Interviewer: Which surface does this 88-residue minibinder cover on the putative 3-methyladenine DNA glycosylase of Bacillus mycoides?

The target is: MQAPPSFYEGDTLVVAKKLLGHKLVHIVDGIKRSGFIVEVEAYKGPDDKAAHSYGGRRTDRTEVMFGAPGHAYVYLIYGMYHCFNVITAPIGTPQGVLIRALEPVDGIEDMKLARYNKTDITKAQYKNLTNGPGKLCRALGITLEERGVSLQSDTLHIELVPEEDHLSSTHNIIAGPRINIDYAEEAVHYPWRFYYEKHPFVSK

The starting binder is: MTKKEREIARKAKKAAERSVRAYLDLLKQLKGNKKLFPLKKATVKALRSSYSMYEEATNLLGEGDKSEESIIYVKQAYIDPDDDEDLY

Predicted starting complex, target first:
């Protein structure tokens, strides 16, 4: 069951916590790839010094952040890897949630090929399929082509996981500081990273 | 792979990791500097190549990227907001 538009509306911190335990889905060439969301970070521009939209900064790259909630914001870091974010908050308020890590579910063989160009991988390589923001984008085939795509699309969306199968029924949620934002002054201490305690796919 | 081939891959991984870290540090210092833009552009290109080498060596060794030691967690602020995406 696909998450409705209202799922992404409202306070970014609430949306970030709601995303945990549901599946991020990307269908590539008719093949479904998915994983349970186990780690997220909230970014609340324009006041959040860690956000790309700090100070109301509005560029071609960040334009999507000012748009409607429930859309993909994707960027490429120095040609090394992509990061995938879910846009939240009303139009004009540039906020979103970075998806930092997944537990692999559907399309694992295609994820192995995308990450390692082979399917006979080690246990260490398996644990590293999707335990980081760049890794999960490569595993799921998320690139700049997905920037601005509505999460109501058939090919890229959040799939709701029923309560009885949901990770929150068996794992504690931890709120802590966001990773690698040492430049962000007071925002460094905000507890806006949410993740399942002791989950093996959390990036840490 | 042979023992010798594994040793070569480990050397390549180590060299690539050192290069990626050095280039990331340099890019932090070059942020917002329009005068040094040609050097910044060359540094980004070198970073991409070094990162690719790191990934290939890691894959050949059958290793996973350690999350705490992973070099892929580049800080969002290291992305200069004034840069054209074509730079990368």
């Amino acid at each position: 069951m696909q998450a409705p538009p209202s799922f992404y509306e409202g306070d970014t911190l609430v949306v970030a916590k709601k995303l945990l335990g549901h599946k991020l889905v990307h269908i590539v060439d008719g093949i479904k790839r998915s994983g349970f969301i186990v780690e997220v970070e909230a970014y609340k521009g324009p006041d959040d010094k860690a956000a790309h939209s700090y100070g109301g900064r509005r560029t071609d790259r960040t334009e999507v952040m000012f748009g409607a909630p429930g859309h993909a914001y994707v960027y490429l870091i120095y040609g090394m890897y992509h990061c995938f974010n879910v846009i939240t908050a009303p139009i004009g308020t540039p906020q979103g949630v970075l998806i930092r890590a997944l537990e692999p579910v559907d399309g694992i063989e295609d994820m192995k090929l995308a990450r390692y160009n082979k399917t006979d991988i080690t246990k260490a390589q398996y644990k590293n399929l999707t335990n980081g923001p760049g890794k999960l984008c490569r595993a799921l085939g998320i690139t700049l082509e997905e920037r601005g795509v509505s999460l109501q699309s058939d090919t890229l969306h959040i799939e709701l996981v029923p309560e009885e199968d949901h990770l929150s029924s068996t794992h504690n949620i931890i709120a802590g500081p966001r990773i690698n934002i040492d430049y962000a002054e007071e925002a460094v201490h905000y507890p806006w990273r949410f993740y399942y305690e002791k989950h093996p796919f959390v990036s840490k | 792979m042979t023992k010798k081939e594994r040793e070569i891959a480990r050397k390549a991984k180590k060299a690539a990791e050192r290069s990626v870290r050095a280039y990331l540090d340099l890019l932090k210092q070059l942020k917002g500097n329009k005068k040094l833009f040609p050097l910044k552009k060359a540094t980004v290109k070198a970073l991409r190549s070094s990162y690719s080498m790191y990934e290939e060596a890691t894959n050949l060794l059958g290793e996973g990227d350690k999350s705490e030691e992973s070099i892929i967690y580049v800080k969002q602020a290291y992305i200069d907001p004034d840069d054209d995406e074509d730079l990368y």

Designer: It covers a largely hydrophobic patch formed by target Tyr75, Ile77, Tyr78, Met80 and Tyr81, and a rim including target Arg57, Lys135, Arg138 and Asn180. Every structure and effect on binding here is a computed prediction, not a measurement.

Interviewer: Could you tell me whether the binder mutations N59S, V74Y and K75L improve affinity?

Designer: No, predicted affinity is steady. In helix 3, Leu75 takes over hydrophobic packing on target Ile77 and Met80 that position 74 gives up. In helix 2, the shorter Ser59 loses hydrogen bonds to target Tyr116 and Gln125. The starting design remains the baseline.

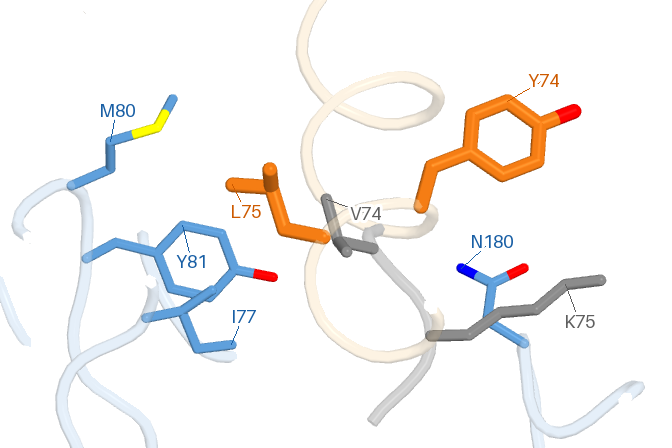
K75L and V74Y near target Ile77, Met80, Tyr81 and Asn180, with the old binder overlaid on the new pose, old side chains gray, new ones orange and target residues blue. The close-ups each come from a single predicted structure, whose polar contacts are dashed; the text counts only contacts that most of the models share.

Interviewer: Does I79F damage the interface?

Designer: No, it benefits predicted binding and joins the baseline. This loop position moves from target Tyr75 and Ile77 to His52 and Arg61, whose flat side chains plausibly suit an aromatic ring.

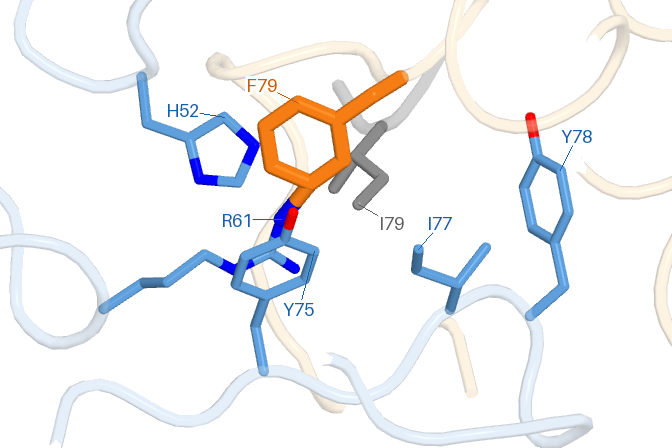
I79F with target His52, Arg61, Tyr75 and Ile77.

Interviewer: Do E68N, Q76E and A77Y improve complementarity?

Designer: No, predicted binding worsens greatly, and the binder cannot be placed reliably. In the baseline, these helix 3 residues meet target Lys135, Tyr75 and Tyr183, respectively. Lost hydrogen bonds or crowding by the new tyrosine could be responsible.

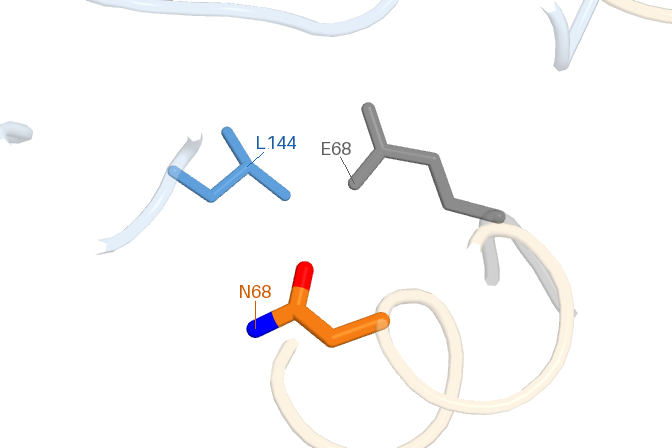
E68N, overlaid, with target Leu144.

Interviewer: Does A9V raise affinity?

Designer: No, predicted affinity probably drops. Neither side chain at this helix 1 position keeps contact with the target. Binder Val44 loses its packing on target Tyr78, but the contacts don't explain why.

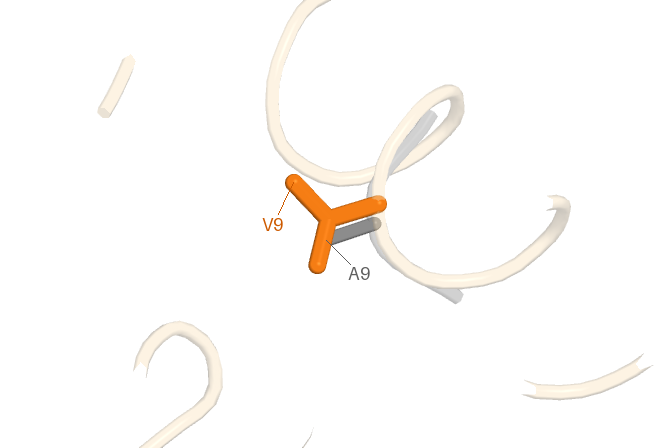
A9V, with no target residue close enough to draw.

Interviewer: Would D65N, I72L and V74N harm the interface?

Designer: Yes, modelled binding suffers. Loop residue 65 loses its backbone hydrogen bonds to target Asn128 and Lys135, and residue 72 leaves target Tyr81 and Pro133. Asn74 gains a hydrogen bond to the backbone of target Asn180, apparently too little compensation.

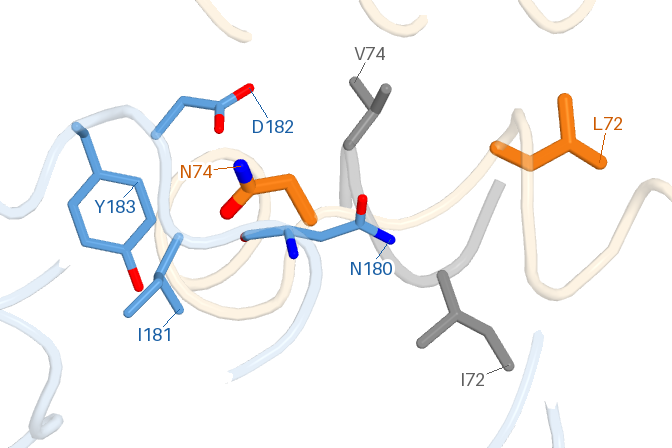
V74N and I72L, overlaid, with target Asn180 and Tyr183.

Interviewer: Do G62Y, V74H and F79Y make a better fit?

Designer: No, computed binding is far worse, with no dependable placement. Binder Gly62 hydrogen-bonds through its backbone to target Thr122, and tyrosine may distort that loop. Tyr79 might also disturb the packing on target His52 and Arg61, but the mutations' effects can't be separated.

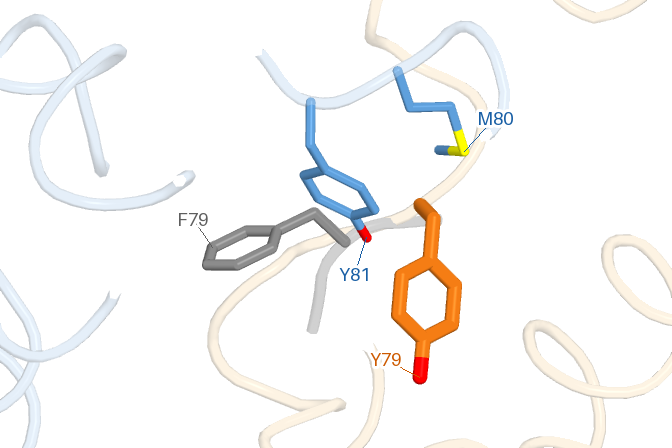
F79Y, overlaid, with target Met80 and Tyr81.

Interviewer: Can you tell me whether E63N improves affinity?

Designer: No, predicted affinity drops sharply. The loop glutamate only grazes target Ala124 and Gln125, whereas asparagine packs closer and hydrogen-bonds to target Asn128. However, the binder shifts, breaking its Glu55 salt bridge to target Arg138 and its Asn59 hydrogen bonds to target Tyr116 and Gln125. The local gain seems to cost helix 2 its anchors.

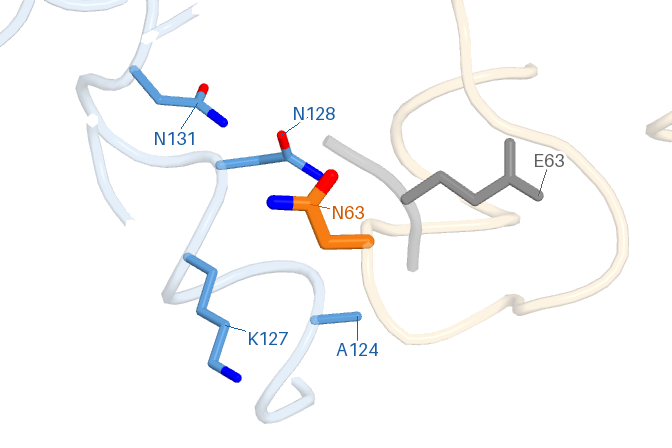
E63N, overlaid, with target Ala124, Lys127 and Asn128.

Interviewer: Do I72N, K75S and F79R damage the interface?

Designer: No, binding is expected to hold. The binder shifts, and Ser75 and Arg79 hydrogen-bond to the target backbone at Asn180 and Tyr183. That may offset the packing these positions give up on target Ile77, Tyr78, His52 and Arg61. The baseline stays.

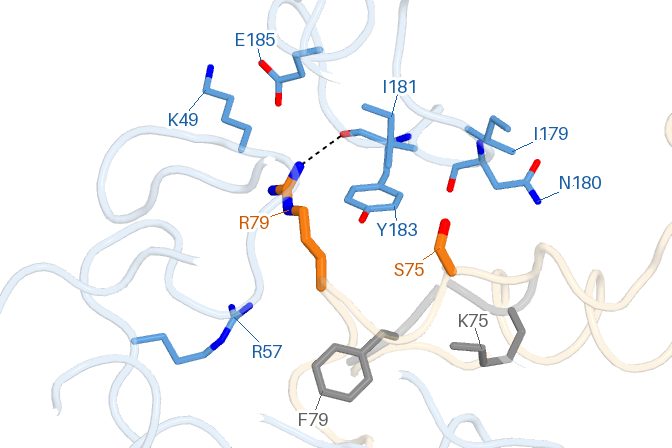
K75S and F79R, overlaid, with target Asn180 and Tyr183.

Interviewer: Does K75I improve complementarity?

Designer: No, predicted binding is unchanged. In a shifted pose, position 75 moves from target Ile77 and Tyr78 to Met80 and Tyr81, seemingly an even trade of hydrophobic partners.

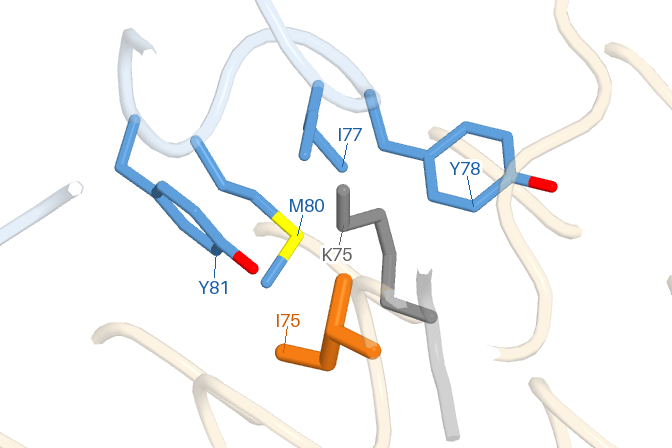
K75I with target Ile77, Tyr78, Met80 and Tyr81.

Interviewer: Does Y78W, in the binder's helix 3, increase affinity?

Designer: No, computed affinity is steady. Tryptophan rests against target Tyr183, and its backbone bonds to target His52 and Tyr183 instead of Tyr78. The binder moves and its Asn59 loses hydrogen bonds, perhaps cancelling the gain.

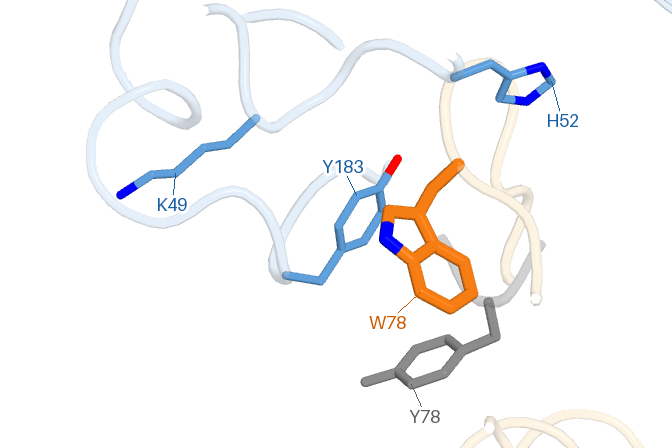
Y78W, overlaid, with target Lys49, His52 and Tyr183.

Interviewer: Would Y73L weaken the interface?

Designer: No, modelled binding holds. Leucine lacks tyrosine's hydroxyl, and the hydrogen bond to target Asp182 goes, while its backbone bonds to target Asn180. This helix 3 ring appears replaceable, though the baseline keeps it.

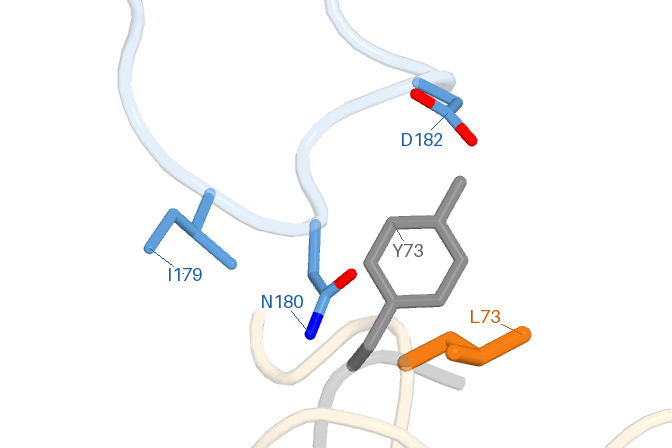
Y73L with target Ile179, Asn180 and Asp182.

Interviewer: Do E7K, S67L and S70E improve the fit?

Designer: Yes, predicted binding improves, and all three join I79F in the baseline. Position 7 lies in helix 1 and the others in helix 3, none in lasting contact with the target before or after. Elsewhere, binder Tyr51 and Asp65 gain hydrogen bonds to target Tyr81. Leucine and glutamate favor helices more than serine does, so helix 3 may be steadier, but no single mutation can be credited.

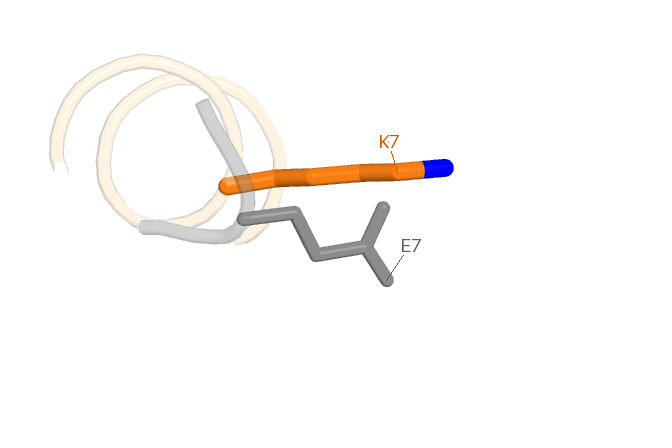
E7K, with no target residue close enough to draw.

Interviewer: Do K35E, E68N and K75A add affinity?

Designer: No, predicted affinity falls steeply, and the pose becomes uncertain. In this baseline, binder Glu68 hydrogen-bonds to the backbone of target Gly134 and Lys135, which a shorter, neutral asparagine may not manage. Alanine also removes most of the side chain lying against target Ile77 and Tyr78. Binder Lys35, in a loop, has no consistent contact to lose.

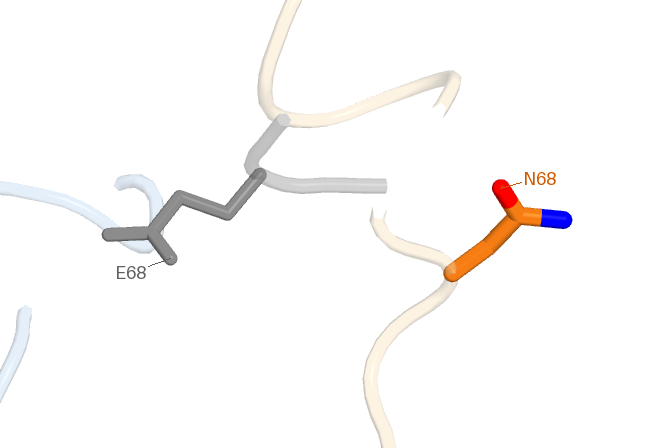
E68N, overlaid, with no target residue in drawing range.

Interviewer: Do L24G, K75V and D86M hurt the interface?

Designer: Yes, modelled binding suffers badly, leaving no trustworthy pose. All three original residues touch target Tyr78, Leu24 only lightly. The variant may disrupt the packing around that ring, and glycine could loosen helix 1.

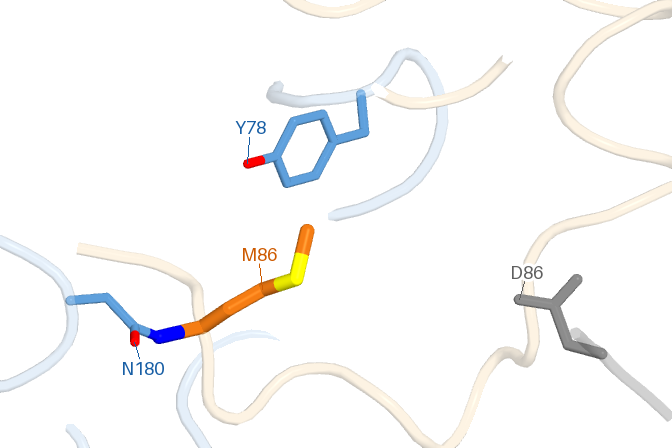
D86M, overlaid, with target Tyr78 and Asn180.

Interviewer: Is complementarity better with L27F, E55W and E68D?

Designer: No, predicted binding is much worse, and the binder's position is unresolved. Tryptophan cannot keep the salt bridge to target Arg138, and phenylalanine may crowd target Tyr78, where binder Leu27 rests. Aspartate keeps the charge at 68 but may fall short of the target backbone.

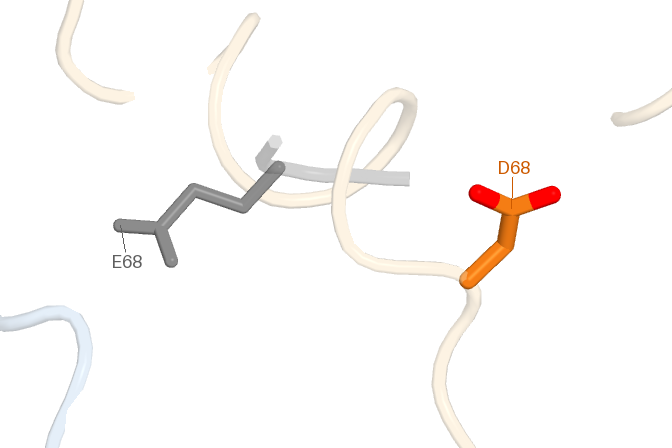
E68D, overlaid, with no target residue in drawing range.

Interviewer: Could you tell me whether K75F improves affinity?

Designer: Yes, predicted affinity improves slightly, and K75F enters the baseline. Phenylalanine keeps lysine's contacts with target Ile77 and Tyr78 and adds target Tyr75, while binder Glu68 gains a salt bridge to target Lys135. Isoleucine brings no gain on an earlier baseline, so the ring's shape and reach may matter more than hydrophobicity alone.

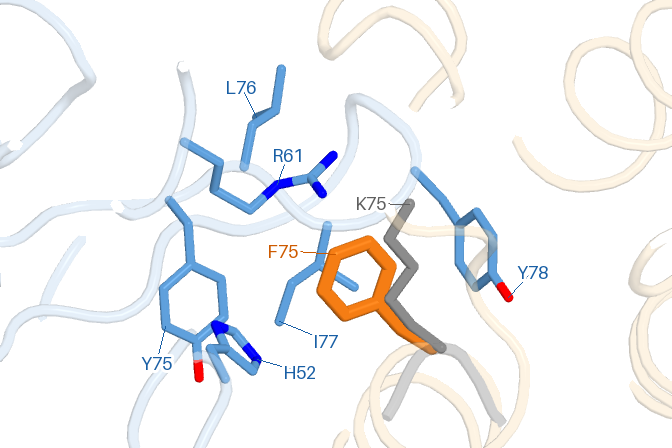
K75F with target Tyr75, Ile77 and Tyr78.

Interviewer: Do E69D, I72F and P81D damage the interface?

Designer: No, computed binding holds, and the baseline stays. Asp81, in a loop, forms salt bridges with target Arg57 and Arg61, residue 69 swaps target Arg100 for Lys135, and Phe72 reaches target Tyr81 and Cys83. But the binder shifts and its Leu47 leaves target Tyr78 and Met80, which may balance the gains.

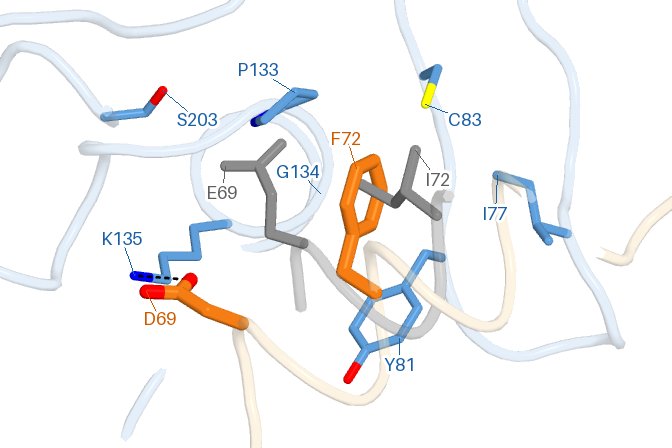
I72F and E69D with target Tyr81, Cys83, Pro133 and Lys135.

Interviewer: Do L47V, N59L and I71W improve complementarity?

Designer: No, predicted binding worsens greatly. The shorter Val47 loses target Tyr78 and Met80, while Leu59 still touches target Tyr116 but loses asparagine's hydrogen bonds. Trp71 keeps isoleucine's partners, target Tyr78, Met80 and Tyr81. The helix 2 losses are a plausible cause, though tryptophan's bulk may contribute.

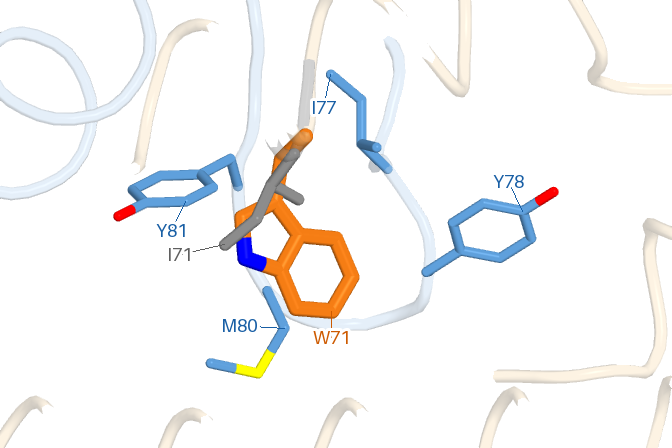
I71W with target Ile77, Tyr78, Met80 and Tyr81.

Interviewer: Which design comes out best overall?

Designer: The one carrying E7K, S67L, S70E, K75F and I79F. It is predicted to bind far better than the start, with a confidently modelled interface.

Its sequence is: MTKKERKIARKAKKAAERSVRAYLDLLKQLKGNKKLFPLKKATVKALRSSYSMYEEATNLLGEGDKLEEEIIYVFQAYFDPDDDEDLY

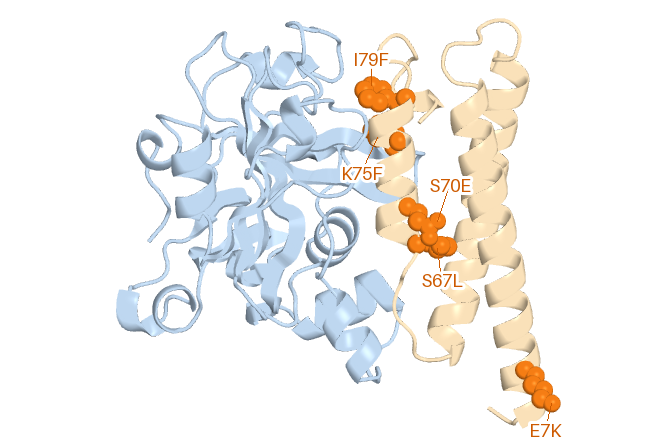
The final complex, with the target pale blue, the binder pale orange and side chains that differ from the start as orange spheres.

Interviewer: So what does this target want from a binder?

Designer: The predictions favor hydrophobic cover for target Tyr78, Met80 and Tyr81, supplied by binder Leu27, Val44, Leu47, Tyr51 and Ile71. They favor phenylalanine at binder position 79, against target His52 and Arg61, and more modestly at 75. Helix-friendly residues at 67 and 70 are favored too, though only as a set with Lys7.

Around that core, the favored designs keep their polar anchors: binder Glu55 for target Arg138, binder Asn59 for target Tyr116 and Gln125, and binder Glu68 for target Gly134 and Lys135. Every variant replacing Glu68 is predicted to bind far worse, although each carries other mutations, whereas Asn59 sometimes loses its bonds with no net cost.

The predictions argue against disturbing the binder's loop from Gly62 to Asp65, and suggest caution in shortening Leu47. They also give no reward for new contacts that come with a shifted binder and the loss of existing ones.